The target is YigI, a bacterial medium/long-chain acyl-CoA thioesterase, and the binder is an antibody Fv.

Target sequence: MIVSDADYELKVRSSFDKQNLMKTLGAQLVAVGPGTCEIELPFSSSLGQQHGFLHAGATTSIADSAAGYAAYTLTPKGSSVLTTELKINLLSPAQGERFFARAEVLKAGKTLTVVTSKVFAVQKGQEKLCAFLTASIMTVPHAETI

Starting design: VH: QVQLQESGPGLVKPSETLSLTCTVSGGSISGGRYDWGWIRQPPGKGLEWIGSIYYDGSTYYNPSLKSRVTISVDTSKNQFSLKMNSMTAADTAVYYCARVIRFRRPRYNGPKIVIIDYWGQGTLVTVSS VL: QSALTQPPSVSGAPGQRVAISCTGSSALIGEEYSVHWYQQLPRTAPKLLIYGNNKRRSGVPDRFSGSQSGTSASLVITGLQPEDEADYFCQSYDNSLRAVVFGTGTKVTVL

The two are predicted to dock like this:
């Protein structure tokens, strides 16, 4: 992937630090690269569902955020991104000590970027794929200061 | 491209209050994406961070200056400001406004990382009677 | 208090390699993204050169590189050019004091 903003990591990390949902979940931005993003989420009982697995809402949230930021790495300076569509397949119970959402851009257009995001559950050093997300991400002008 | 420009008096009498303004162009303070800071440099010497104002309005100051410093934002003018009370000759310096990037270290929900990504051109403030 | 120490000056001839150290406590220098570097050309404002120990700001030539090991960080300039003559500052953040900390500064002289 070729970036148009060589300072893409600075903008992504600043944006992530200000995202209140990721703070509420306790998620951390582990890695950022051209068209890629990895978010880690430590398990907490407050994020669990009634059987002790990670709630699907938390799984979806880290997968979507990773997808959005993967797309954001490829956008020009002065632009932002919005998710317009996502679909997640919950492939197995999200049981583990921590979780990773790993997103990769499949195709970046001028206005539409298609991204995949995979969520892995980690238990005793072993990773298992527990969710798969596809997303459509729209590039928009950053309109805050016009 | 974001640009920052300091404005204010170049001369301040001892014991008086310094008031500087930084005008931001090519971007918006109200966007909530960045934080804003002030740094100073006595002539021929090193850099000293004065303080920062975060996107949520929180302020953080150099502990050695905290009692004399106030940083504020005027979003309607796309400006942020520095007030420093009780100026002395030791406060003579070039004063820089700056855009600040802040985020947490990747592996842990722990220490913040703070980077100064754009600086104003600087304005010399001399404290003299 | 400043806790980041740099040599006051280093020098080299055009084409040579110079290295600038930045040493501090484990609270300031220890892991990824700890140390950032600024170049201040004569009579100008500083500008961000390297961030997160080793990542070059856009427009910064490849002859500038950064690294970190233990409680020390290093800025290396290879292929030294006359325009590299400047002051260089490292910078980190003290989380206990909630304070930005600059290094003492290093003047690079091109002979």

The site centres on the helix spanning Glu9 to Lys18, flanked by a loop carrying Asp7 and a strand carrying Gln28 and Val30. Antibody residues are marked HC (heavy chain) or LC (light chain) and numbered sequentially along each chain; unmarked residues belong to the target. All structures and binding changes come from computational prediction, with no laboratory measurement.

## Trial 1: HC Arg102

HC arginine 102, a CDR-H3 residue that forms a salt bridge with Asp17, is mutated to lysine. Predicted binding is stronger, and the variant becomes the working design.

The lysine only grazes Arg13, Ser14 and Asp17. Around Lys18, HC Asp35 gains a salt bridge and HC Tyr54 gains packing, while HC Arg33 and HC Tyr55 lose their hold. The benefit probably comes from this rearrangement.

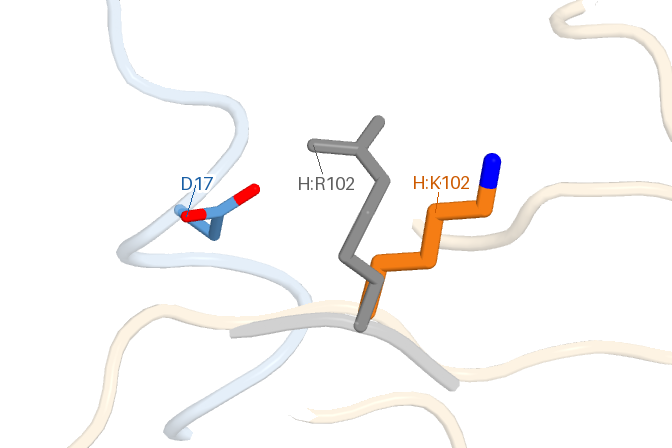
HC arginine 102 to lysine beside Asp17, with the old side chain gray, the new one orange and target residues blue. Throughout, dashed lines are the polar contacts of just the one model drawn; the description keeps to bonds found in a majority of the models.

## Trial 2: HC Ile101

HC isoleucine 101 to leucine alters a CDR-H3 side chain that packs against Leu10 and Ser14. The mutation is predicted to be severely damaging and is discarded.

The antibody can no longer be placed with confidence. Since the two residues are isomers, the fit against the helix may depend on isoleucine's branching close to the backbone.

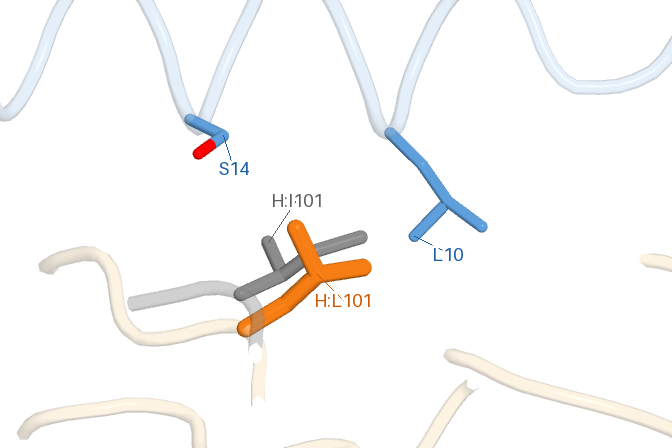
HC isoleucine 101 to leucine, with Leu10 and Ser14.

## Trial 3: HC Arg33

In CDR-H1, HC arginine 33 is changed to tyrosine. The arginine packs against and hydrogen-bonds to Tyr72, and makes a backbone hydrogen bond with Ser14. This mutation is expected to help and is carried forward.

The tyrosine keeps the Ser14 bond, packs against Ser15, Tyr72 and Ser80, and hydrogen-bonds to Ser80. A rigid ring with a polar tip seems to suit these uncharged, hydroxyl-bearing residues better than a flexible cation.

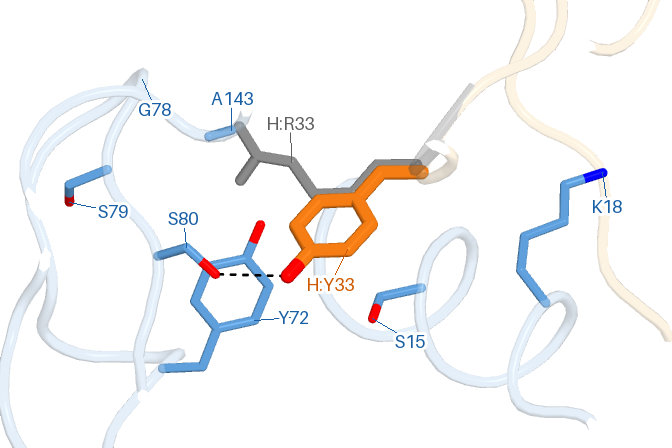
HC arginine 33 to tyrosine, with surrounding residues including Ser15, Tyr72 and Ser80.

## Trial 4: HC Gly32

HC glycine 32, in marginal contact with Lys18, becomes tryptophan. Predicted binding is weaker, so glycine stays.

The large ring hardly engages Lys18 either. HC Tyr34 loses its packing on Ser14, while HC Arg104 gains a backbone hydrogen bond with Asp17. The added bulk may disturb CDR-H1 without offering useful contact.

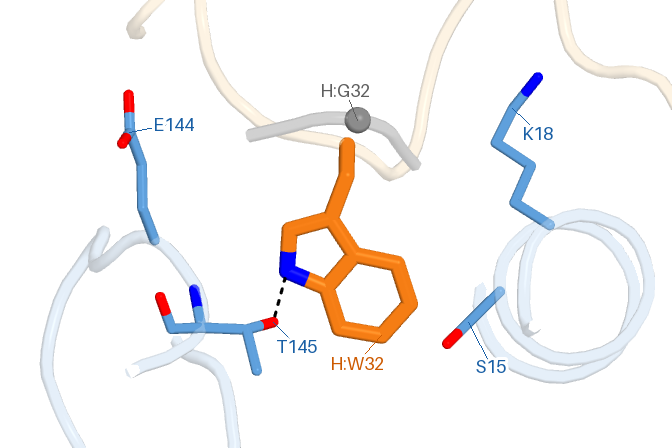
HC glycine 32 to tryptophan, with Ser15, Lys18, Glu144 and Thr145.

## Trial 5: HC Asp35

HC aspartate 35 to glycine removes the CDR-H1 side chain that forms a salt bridge with Lys18. The change is expected to hurt and is not kept.

Glycine makes no lasting contact, and the antibody shifts. Other residues meet Lys18, but HC Tyr33, HC Tyr34 and HC Tyr54 lose their packing on Tyr72, Ser14 and Lys18, respectively. The charge pair likely helps position these loops.

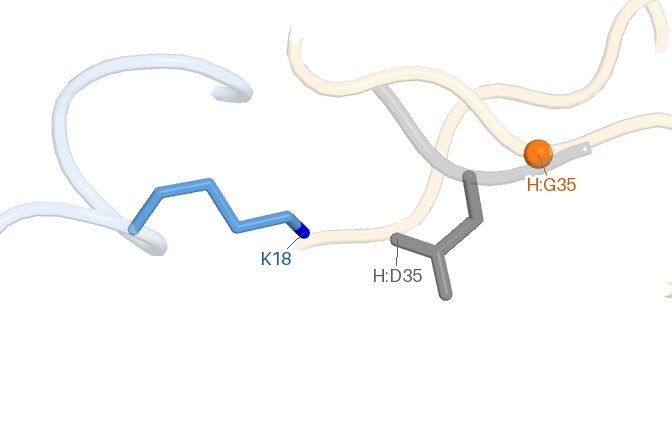
HC aspartate 35 to glycine, with Lys18.

## Trial 6: LC Tyr51

LC tyrosine 51, a framework residue packed against Leu10, is mutated to leucine. Predicted binding is far weaker, and the working design is unchanged.

No reliable binding mode emerges. Hydrophobicity alone appears insufficient here, perhaps because Leu10 needs the broad face of a ring.

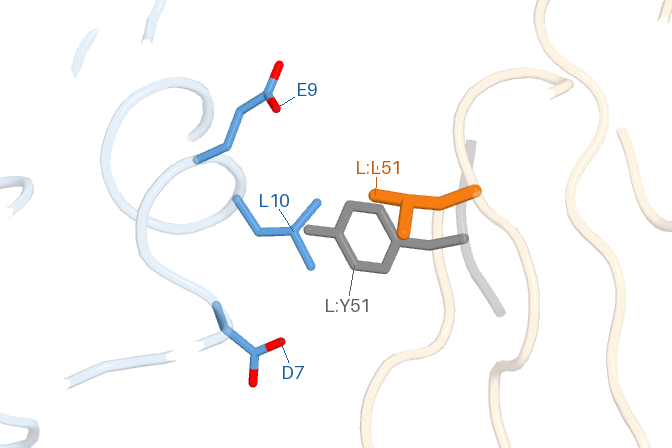
LC tyrosine 51 to leucine, with Asp7, Glu9 and Leu10.

## Trial 7: HC Ser28

HC serine 28 to arginine lengthens a CDR-H1 residue that just brushes Glu144. The mutation is predicted to be tolerated, but brings no clear gain and is not adopted.

The arginine packs against Ile146 without forming a salt bridge to Glu144, and HC Tyr33 takes over Ser14 packing from HC Tyr34. Side-chain contact near the target's C-terminus seems to add little at this position.

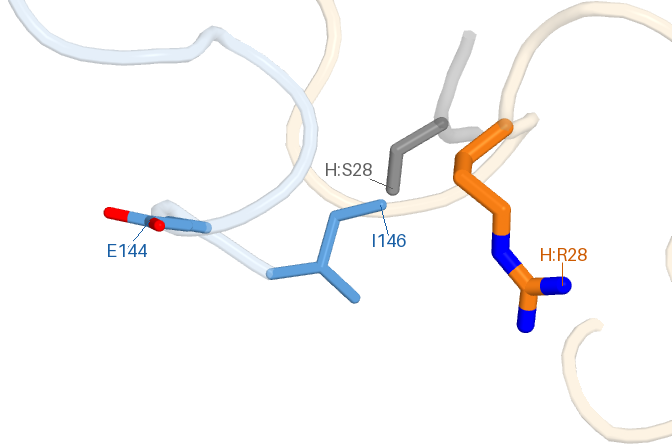
HC serine 28 to arginine, with Glu144 and Ile146.

## Trial 8: HC Gly31

HC glycine 31, also in faint contact with Glu144, is replaced by phenylalanine. Predicted binding is much stronger, and this variant becomes the working design.

The ring packs against Ser80, Ala143 and Glu144, and HC Ser28 gains a backbone-to-backbone hydrogen bond with Glu144, although HC Pro106 loses packing on Arg13. Phenylalanine probably fills space that glycine leaves empty and steadies the target's C-terminal loop against CDR-H1.

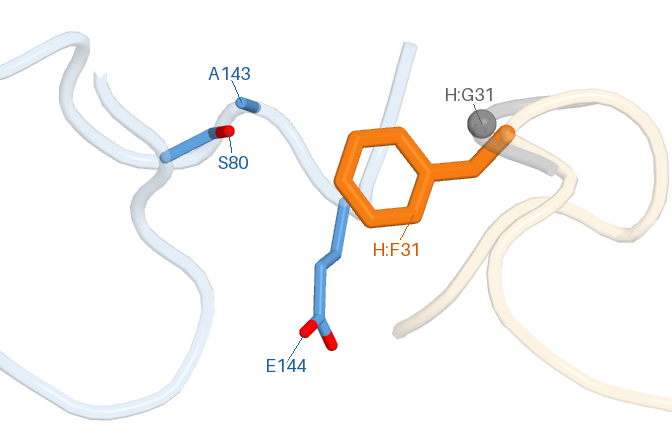
HC glycine 31 to phenylalanine, with Ser80, Ala143 and Glu144.

## Trial 9: HC Tyr118

HC tyrosine 118 to isoleucine changes a CDR-H3 residue that grazes Lys77. Predicted binding is essentially unchanged, and tyrosine is retained.

Isoleucine has no persistent target contact, while HC Asn109 gains a backbone hydrogen bond with Gln28. The position appears peripheral to the interface.

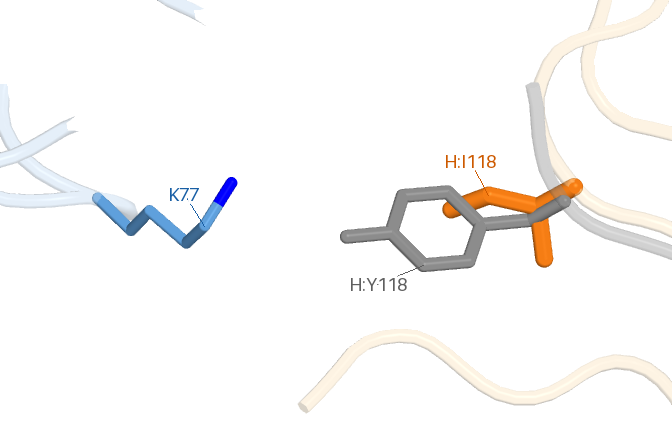
HC tyrosine 118 to isoleucine, with Lys77.

## Trial 10: HC Tyr34

HC tyrosine 34 in CDR-H1 packs against Ser14 and hydrogen-bonds to Glu144. Its mutation to threonine is expected to hurt badly and is rejected.

Threonine scarcely reaches Ser14 and loses the Glu144 bond. HC Ser28 also releases Glu144, and HC Phe31 trades Ala143 and Glu144 for His142. Tyrosine's length likely lets it bridge the helix and the C-terminal loop, supporting the neighbouring contacts.

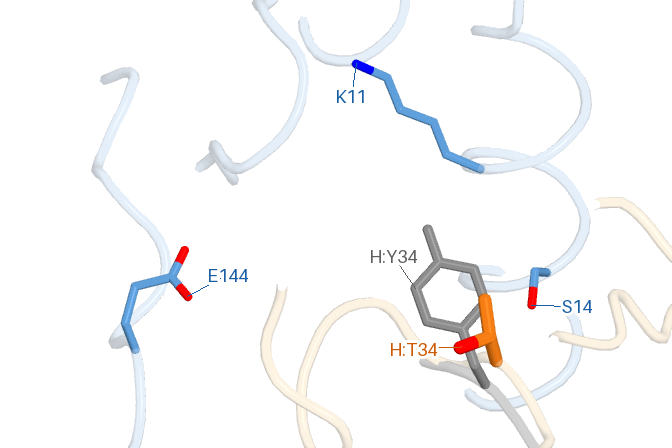
HC tyrosine 34 to threonine, with Lys11, Ser14 and Glu144.

## Trial 11: LC Tyr51

LC tyrosine 51 to asparagine puts a small polar residue in place of the ring against Leu10. This is predicted to be highly damaging, so tyrosine remains.

As with leucine, the placement of the antibody becomes uncertain. Both results suggest a need for a large aromatic side chain, although neither separates the ring's role from that of its hydroxyl.

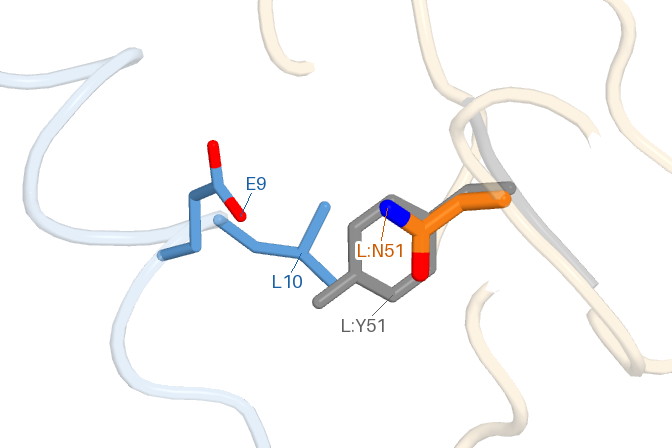
LC tyrosine 51 to asparagine, with Glu9 and Leu10, the variant overlaid on the working design's pose.

## Trial 12: LC Arg57

LC arginine 57 in CDR-L2 is changed to lysine. The arginine packs against Asp7 and Leu10, forms a salt bridge with Asp7 and lies near the similarly charged Lys77. The predicted effect is neutral, and arginine is kept.

Lysine preserves the packing and the salt bridge, and the close approach to Lys77 disappears. Either long, positive side chain seems adequate.

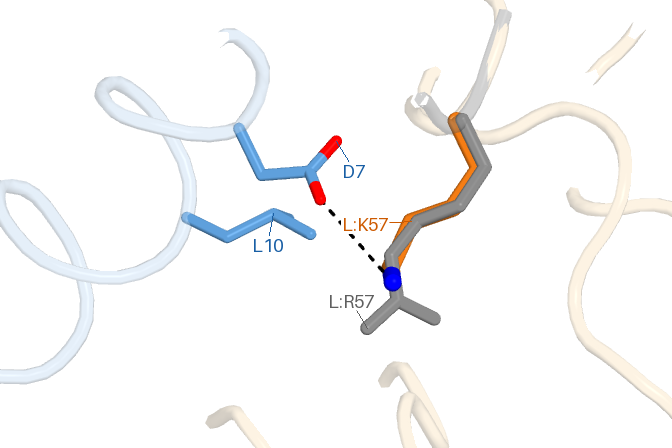
LC arginine 57 to lysine, with Asp7 and Leu10.

## Trial 13: HC Pro106

HC proline 106, which rests against Val30 from CDR-H3, becomes tyrosine. The mutation is predicted to be tolerated without benefit and is not carried forward.

Tyrosine packs against Gln28, Val30 and Glu40 and hydrogen-bonds to Glu40. The contacts do not explain why this broader footprint yields no predicted gain.

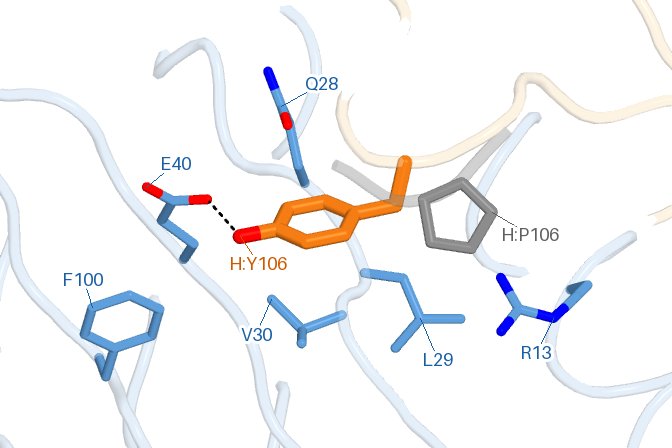
HC proline 106 to tyrosine, with nearby residues including Gln28, Val30 and Glu40.

## Trial 14: HC Ser28

HC serine 28, now joined backbone to backbone with Glu144, is mutated to aspartate. Predicted binding stays about the same, and so serine remains.

Aspartate keeps that hydrogen bond and adds packing against Ile146. Arginine is also tolerated here in the earlier design, which suggests that side-chain charge matters little.

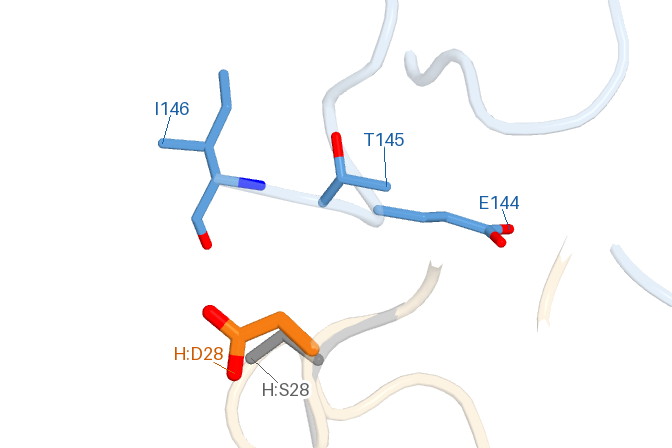
HC serine 28 to aspartate, with Glu144, Thr145 and Ile146.

## Trial 15: HC Tyr54

HC tyrosine 54 to phenylalanine removes the hydroxyl from a CDR-H2 ring packed against Lys18. The change is expected neither to help nor to hurt, and is not adopted.

Phenylalanine maintains the packing, so the hydroxyl appears dispensable.

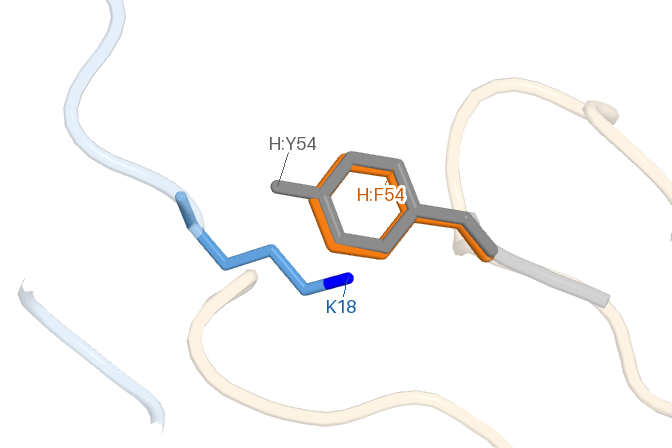
HC tyrosine 54 to phenylalanine, with Lys18.

## Trial 16: HC Asp35

HC aspartate 35, the salt-bridge partner of Lys18, is changed to threonine. Predicted binding is much weaker, and aspartate stays.

Threonine makes only slight contact with Lys18, and a new hydrogen bond from HC Tyr33 to Ser15 does not compensate. Together with glycine, this points to a need for negative charge, though the contacts leave unclear why threonine costs more.

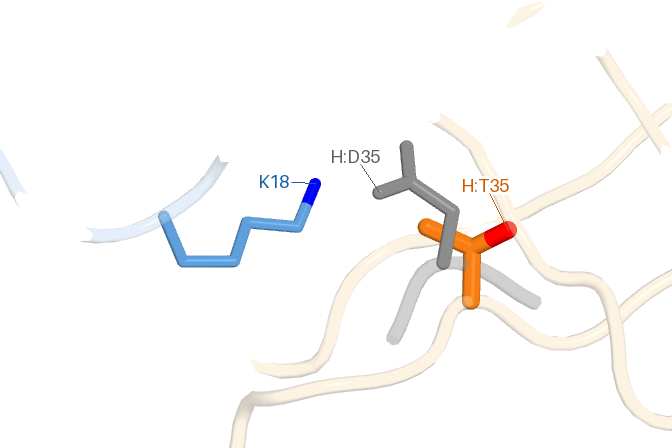
HC aspartate 35 to threonine, with Lys18.

## The resulting design

The best design carries HC arginine 102 to lysine, HC arginine 33 to tyrosine and HC glycine 31 to phenylalanine. Its interface is modelled with confidence, and predicted binding is much stronger than at the start.

Final design: VH: QVQLQESGPGLVKPSETLSLTCTVSGGSISFGYYDWGWIRQPPGKGLEWIGSIYYDGSTYYNPSLKSRVTISVDTSKNQFSLKMNSMTAADTAVYYCARVIKFRRPRYNGPKIVIIDYWGQGTLVTVSS VL: QSALTQPPSVSGAPGQRVAISCTGSSALIGEEYSVHWYQQLPRTAPKLLIYGNNKRRSGVPDRFSGSQSGTSASLVITGLQPEDEADYFCQSYDNSLRAVVFGTGTKVTVL

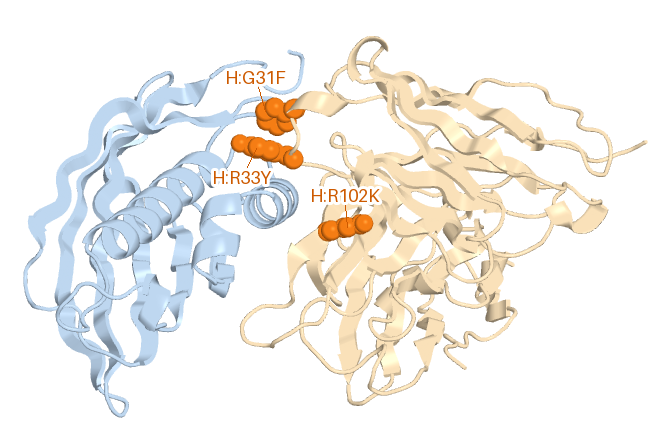
The final complex, with the target pale blue, the antibody pale orange and the side chains that differ from the start as orange spheres.

## What the target wants

The predictions favor aromatic residues in CDR-H1: HC Phe31 against Ser80, Ala143 and Glu144, HC Tyr33 against Ser15, Tyr72 and Ser80, and HC Tyr34 spanning Ser14 and Glu144. Along the helix, they favor HC Ile101 and LC Tyr51 against Leu10, negatively charged HC Asp35 opposite Lys18, and lysine over arginine at HC 102.

Either tyrosine or phenylalanine serves at HC 54, and either arginine or lysine at LC 57 opposite Asp7. The substitutions tried at HC 28, HC 106 and HC 118 make little predicted difference, even where they add contacts.

The predictions argue against tryptophan at HC 32, losing the charge at HC 35, shrinking HC Tyr34 or LC Tyr51, and even the conservative exchange of isoleucine for leucine at HC 101.